# A nanobody against the helical face of a Thorarchaeota rhodanese domain-containing protein

The surface covered by this nanobody consists mainly of two helices and their adjoining loops, where hydrophobic side chains lie among polar and charged ones. It belongs to a rhodanese domain-containing protein from Candidatus Thorarchaeota, and the sequence shown may represent a single domain. All structures and effects on binding described here are computed rather than measured.

Target sequence: MVDGSNLAYHLAPSGIPRVRNLIVGYQSLTKAGYRVITVISAALSHNIDQPDVLQGLIDRGQVIKAESGTNDDLTIIRIAQRDNADIVSNDRFLEWRDRYPWLESRLKRYRMTPSGLILSRSLGVQQKR

Starting nanobody sequence: QVQLQESGGGLVQPGGSLRLSCIASGRTSSIFNIGWFRQVPGKERTFVSGITWFADITYYVNSVKGRFTISRDRAKNTVYLQMNSLKPEDTAVYYCAALSVEEVRFYWGQGTQVTVSS

One target helix presents Val19, Arg20, Ile23, Tyr26, Gln27, Thr30 and Lys31. The other presents Asp52, Val53, Gly56, Leu57, Asp59 and Arg60, with Gln50 and Gln62 in the flanking loops. Each candidate mutates the current lead, initially the starting nanobody, and is compared with it.

## CDR3 beside target Val53

The first candidate carries L99I, at a CDR3 position where leucine rests against target Ile23 and Leu57. The mutation is predicted to be strongly beneficial, and the candidate becomes the current lead. Ile99 contacts target Val53 instead. Binder Asn33 and Tyr59 gain packing against target Arg60, and Phe54 against target Tyr26, while some contacts disappear, including a backbone hydrogen bond between binder Val104 and target Gln50. Branching nearer the backbone may let the interface settle into a better fit.

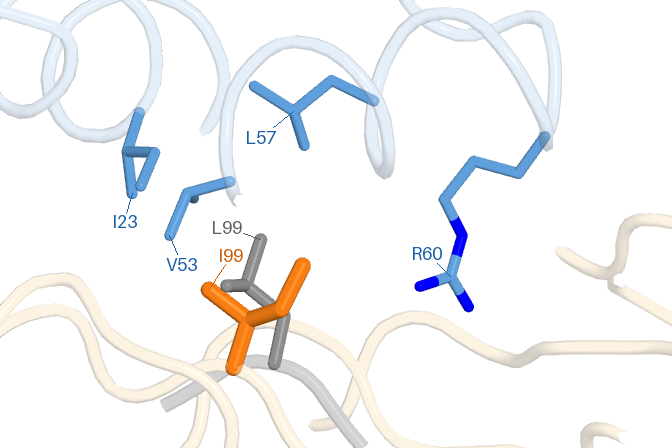
Close-up of L99I with target Ile23, Val53, Leu57 and Arg60, showing the old side chain in gray, the new one in orange and target residues in blue. Dashes in these pictures mark polar contacts in a single prediction; some don't hold up in repeat predictions, and the text doesn't count them.

R105Y replaces a CDR3 arginine that only grazes target Val53. This candidate ranks far worse and is set aside. Tyr105 makes the same marginal contact, so the contacts do not explain the loss.

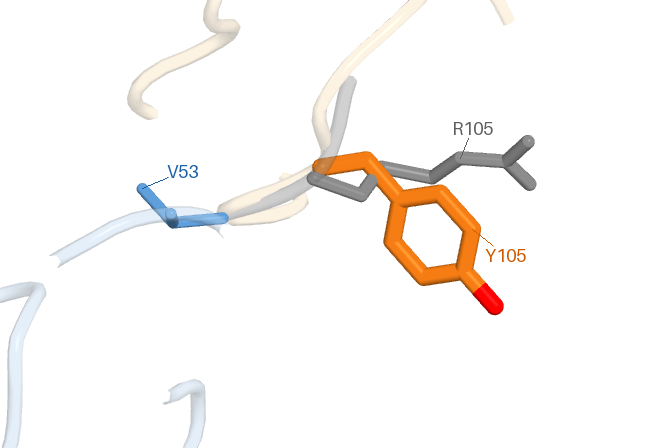
Close-up of R105Y beside target Val53.

## CDR1 and CDR2 around target Arg60

G50Q adds a side chain at a CDR2 glycine that lies just within reach of target Arg60. The result is a far poorer predicted binder, and glycine is retained. The complex has no reliable modelled arrangement, possibly because there is too little room here for glutamine.

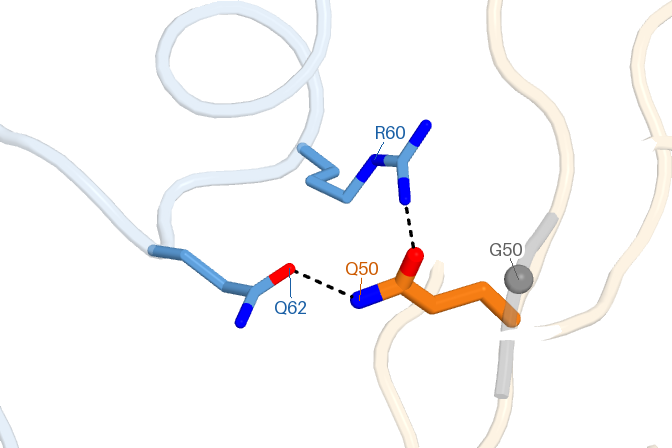
Close-up of G50Q with target Arg60 and Gln62.

N33S shortens a CDR1 asparagine that lies against target Arg60 and hydrogen-bonds to target Gln62. The modelled interaction gets stronger, and the current lead becomes N33S/L99I. Ser33 exchanges those contacts for a hydrogen bond to Arg60. Binder Ile57 takes over from Phe54 against target Tyr26 and Thr30, and framework Phe47 leaves target Asp59. A small hydroxyl-bearing side chain may suit the arginine's guanidinium group by accepting a hydrogen bond without crowding it.

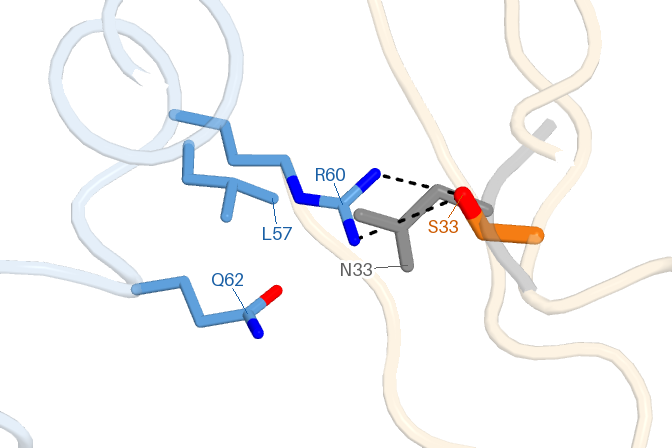
Close-up of N33S with target Leu57, Arg60 and Gln62.

F32T alters the neighbouring CDR1 residue, whose ring contacts target Ile23, Tyr26, Gln27 and Gln62. It is predicted to be strongly deleterious and is not kept. The nanobody can no longer be placed on the target with confidence. Threonine is probably too small and polar to cover the surface that the ring spans.

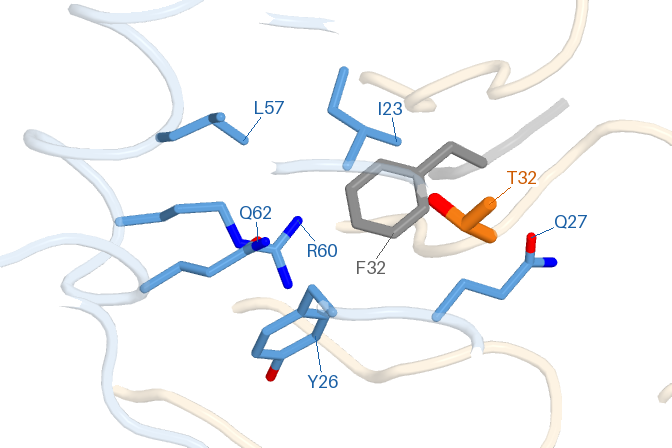
Close-up of F32T with target Ile23, Tyr26, Gln27, Leu57, Arg60 and Gln62.

## CDR3 across the two helices

R105K keeps the positive charge of the CDR3 arginine that brushes target Val53. The mutation is predicted to be neutral, leaving the current lead in place. Lys105 remains peripheral, while binder Val104 gains contact with Val53. Set beside the tyrosine result, this suggests that charge or flexibility matters here more than direct packing.

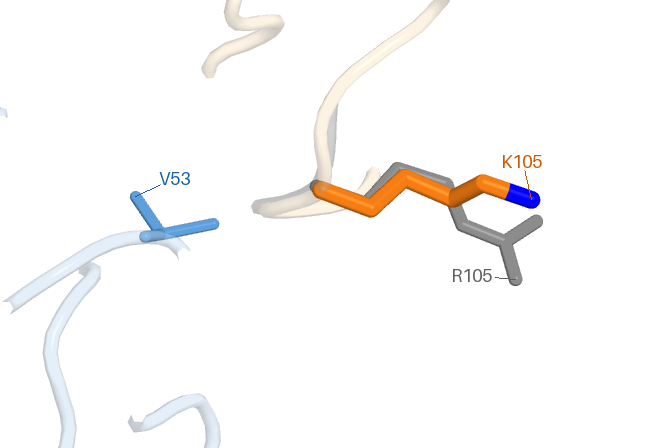
Close-up of R105K beside target Val53.

V101Q/V104T makes two CDR3 positions polar. In the current lead, Val101 touches target Ile23, and Val104 sits against target Val19, Arg20 and Gln50. The pair underperforms by a wide margin in silico and is dropped. No dependable binding geometry emerges. Loss of hydrophobic packing is a plausible cause, although the effect cannot be assigned to either mutation.

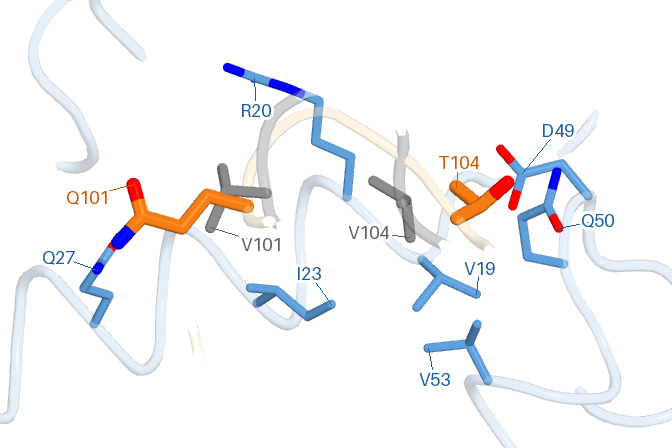
Close-up of V101Q/V104T laid onto the earlier design's pose, with target residues including Val19, Arg20, Ile23 and Gln50.

## The CDR2 and CDR3 flanks

F54L exchanges a CDR2 ring that leans on target Lys31 for an aliphatic side chain. The candidate ranks about the same and is not carried forward. Leu54 makes only a glancing contact with target Gln27, which suggests that the ring's packing against Lys31 contributes little.

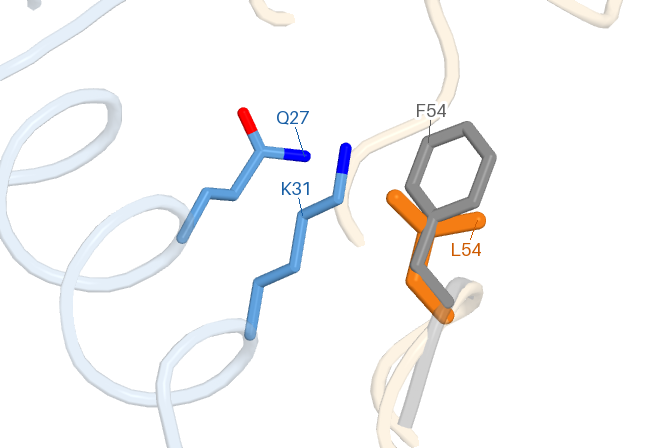
Close-up of F54L with target Gln27 and Lys31.

F106Y adds a hydroxyl to the CDR3 ring that lies on target Val53. The modelled interaction is essentially unchanged, and the current lead stands. Tyr106 preserves that contact, binder Val104 also reaches Val53, and a backbone hydrogen bond forms between binder Val101 and target Arg20. The shared ring probably does the same job in both residues, and the added contacts bring no evident advantage.

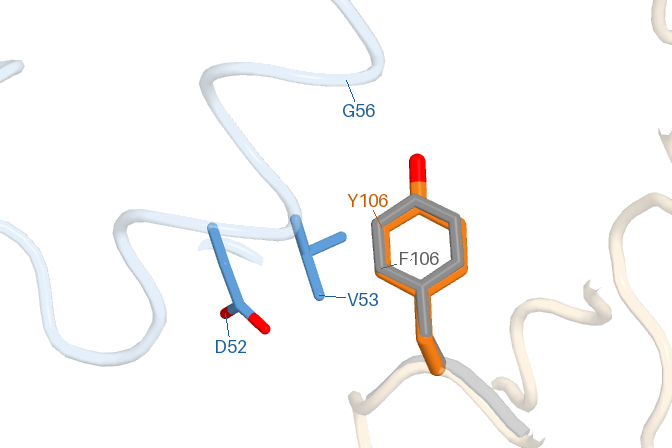
Close-up of F106Y with target Asp52, Val53 and Gly56.

V101Y places a large aromatic residue where the CDR3 valine meets target Ile23. It performs on a par with the current lead in silico and is not adopted. Tyr101 still contacts Ile23. Binder Phe47 regains target Asp59 and binder Phe54 regains target Tyr26 and Thr30, while Phe32 loses target Gln27. Position 101 appears to have room for extra bulk without profiting from it.

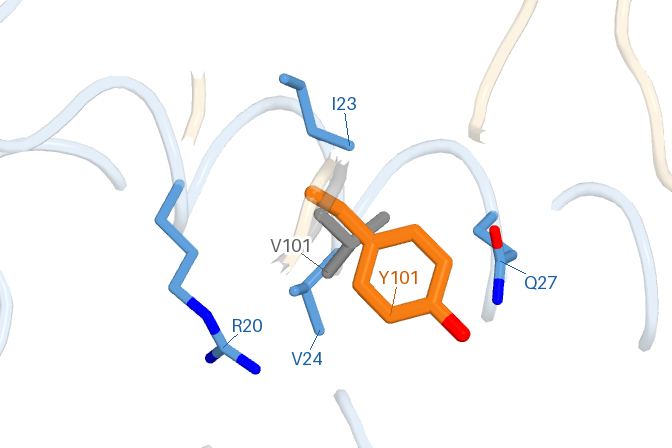
Close-up of V101Y with target Arg20, Ile23, Val24 and Gln27.

F54M/F106Y changes both the CDR2 ring against target Lys31 and the CDR3 ring against target Val53. The combination is predicted to be neutral, so neither mutation is kept. Met54 finds no lasting contact with the target. Tyr106 stays on Val53, and the contacts gained with F106Y alone recur. Because F106Y is also neutral by itself, the ring at position 54 again seems dispensable.

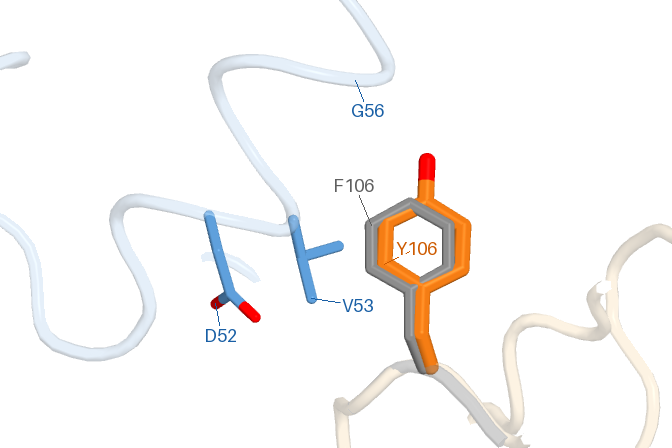
Close-up of F106Y in the F54M/F106Y candidate, with target Asp52, Val53 and Gly56.

## CDR1 and CDR2 around target Tyr26

F54V/Y59F combines two CDR2 mutations. Binder Phe54 contacts target Lys31, while binder Tyr59 hydrogen-bonds to target Tyr26 and lies against target Arg60 and Gln62. This candidate is a better predicted binder, and the current lead becomes N33S/F54V/Y59F/L99I.

Val54 keeps the Lys31 contact, and Phe59 keeps the ring's packing without the hydrogen bond. Binder Ala55 now reaches target Thr30 and Val104 reaches target Val53, whereas Ile57 leaves target Tyr26. The smaller valine may let CDR2 sit closer to the helix, or the tyrosine hydroxyl may cost more to desolvate than its hydrogen bond returns. Neither mutation is tested alone, so the gain belongs to the pair.

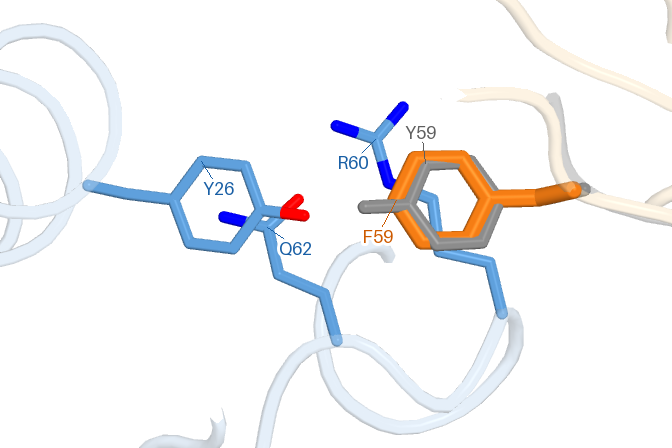
Close-up of Y59F with target Tyr26, Arg60 and Gln62.

I31H/F32N alters adjacent CDR1 residues. Ile31 only skims target Gln27, whereas Phe32 spans target Ile23, Tyr26, Gln27 and Gln62. The candidate ranks far worse and is discarded. Its position on the target is too uncertain to assign contacts. Losing the ring could account for this, as with F32T, but a contribution from His31 cannot be excluded.

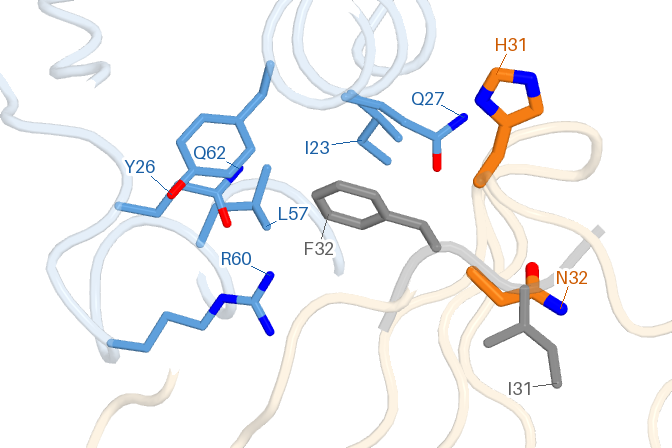
Close-up of I31H/F32N laid onto the earlier design's pose, with target residues including Ile23, Tyr26, Gln27 and Gln62.

F32L/I57H substitutes leucine for the same CDR1 ring and histidine for a CDR2 isoleucine that touches target Thr30. The modelled interaction gets much weaker, and the current lead is retained. Leu32 holds target Ile23, Tyr26 and Gln27 but not Gln62, and His57 contacts target Arg35. Among other shifts, binder Ile99 moves from target Val53 to Leu57, Ala55 loses target Thr30, and Val104 loses target Val19. Leucine may fill the ring's site incompletely, but the loss of packing at Thr30 could matter as well.

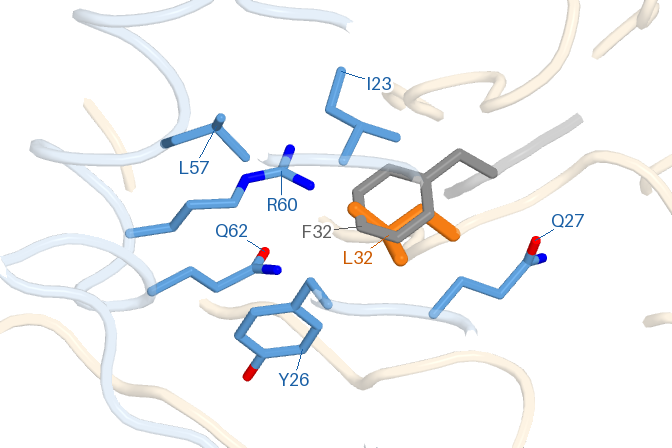
Close-up of F32L with target Ile23, Tyr26, Gln27, Leu57, Arg60 and Gln62.

## The end of CDR3 over target Val53

F106Y is now applied to the lead containing F54V/Y59F, in which Phe106 still rests on target Val53. The candidate is a comparable predicted binder, and phenylalanine stays. Tyr106 keeps the contact with no changes elsewhere, consistent with a hydroxyl that is accommodated but adds little.

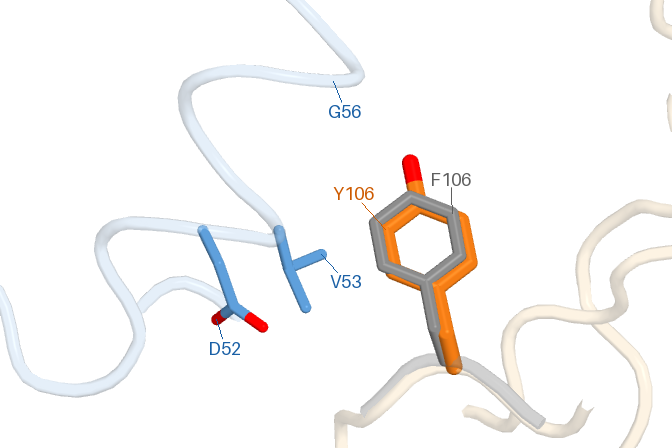
Close-up of F106Y near target Asp52, Val53 and Gly56.

F106L puts a branched aliphatic side chain in place of that ring on target Val53. It underperforms in silico and is not kept. Leu106 contacts target Asp52 instead, and a charged residue is probably a poorer partner than valine for a hydrophobic side chain.

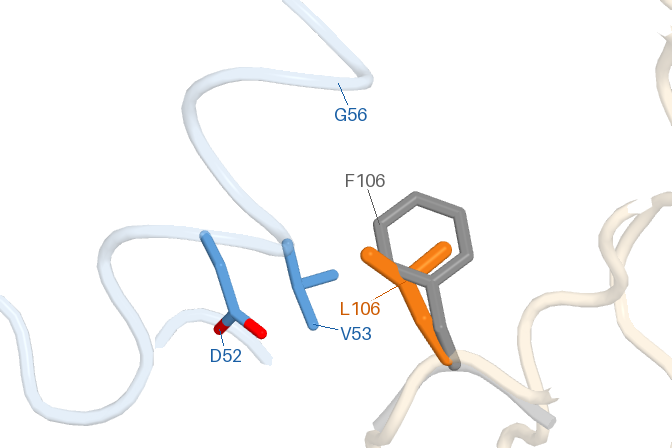
Close-up of F106L with target Asp52, Val53 and Gly56.

## The interface as a whole

The best design overall is N33S/F54V/Y59F/L99I. It ranks far better than the starting nanobody, and its interface is predicted with moderate confidence.

Final nanobody sequence: QVQLQESGGGLVQPGGSLRLSCIASGRTSSIFSIGWFRQVPGKERTFVSGITWVADITFYVNSVKGRFTISRDRAKNTVYLQMNSLKPEDTAVYYCAAISVEEVRFYWGQGTQVTVSS

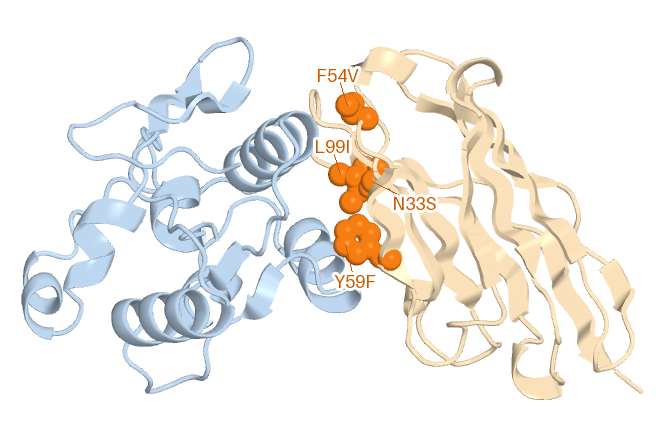
The whole final complex, with the target in pale blue, the binder in pale orange and the side chains that differ from the start as orange spheres.

The predictions favor a largely hydrophobic binder surface that bridges both helices. In CDR1, they favor phenylalanine at position 32, across target Ile23, Tyr26, Gln27 and Gln62, and serine at 33, hydrogen-bonded to target Arg60. In CDR3, they favor isoleucine over leucine at 99 and an aromatic ring at 106, both against target Val53, with binder Val104 extending the packing to target Val19, Arg20 and Gln50.

In CDR2, the predictions favor Val54 and Phe59 as a pair. Val54 meets target Lys31, and Phe59 joins framework Phe47 against target Arg60, while binder Ala55 and Ile57 cover target Thr30. There is some latitude: position 54 tolerates several hydrophobic side chains, 101 and 106 accept tyrosine, and 105 accepts lysine.

The single mutations to avoid, according to the predictions, are F32T, G50Q, R105Y and, less severely, F106L. The pairs V101Q/V104T, I31H/F32N and F32L/I57H are also strongly disfavored. Overall, the predictions favor preserving the aromatic and aliphatic packing, along with glycine at binder position 50 and a basic residue at 105, even though these two make little direct contact with the target.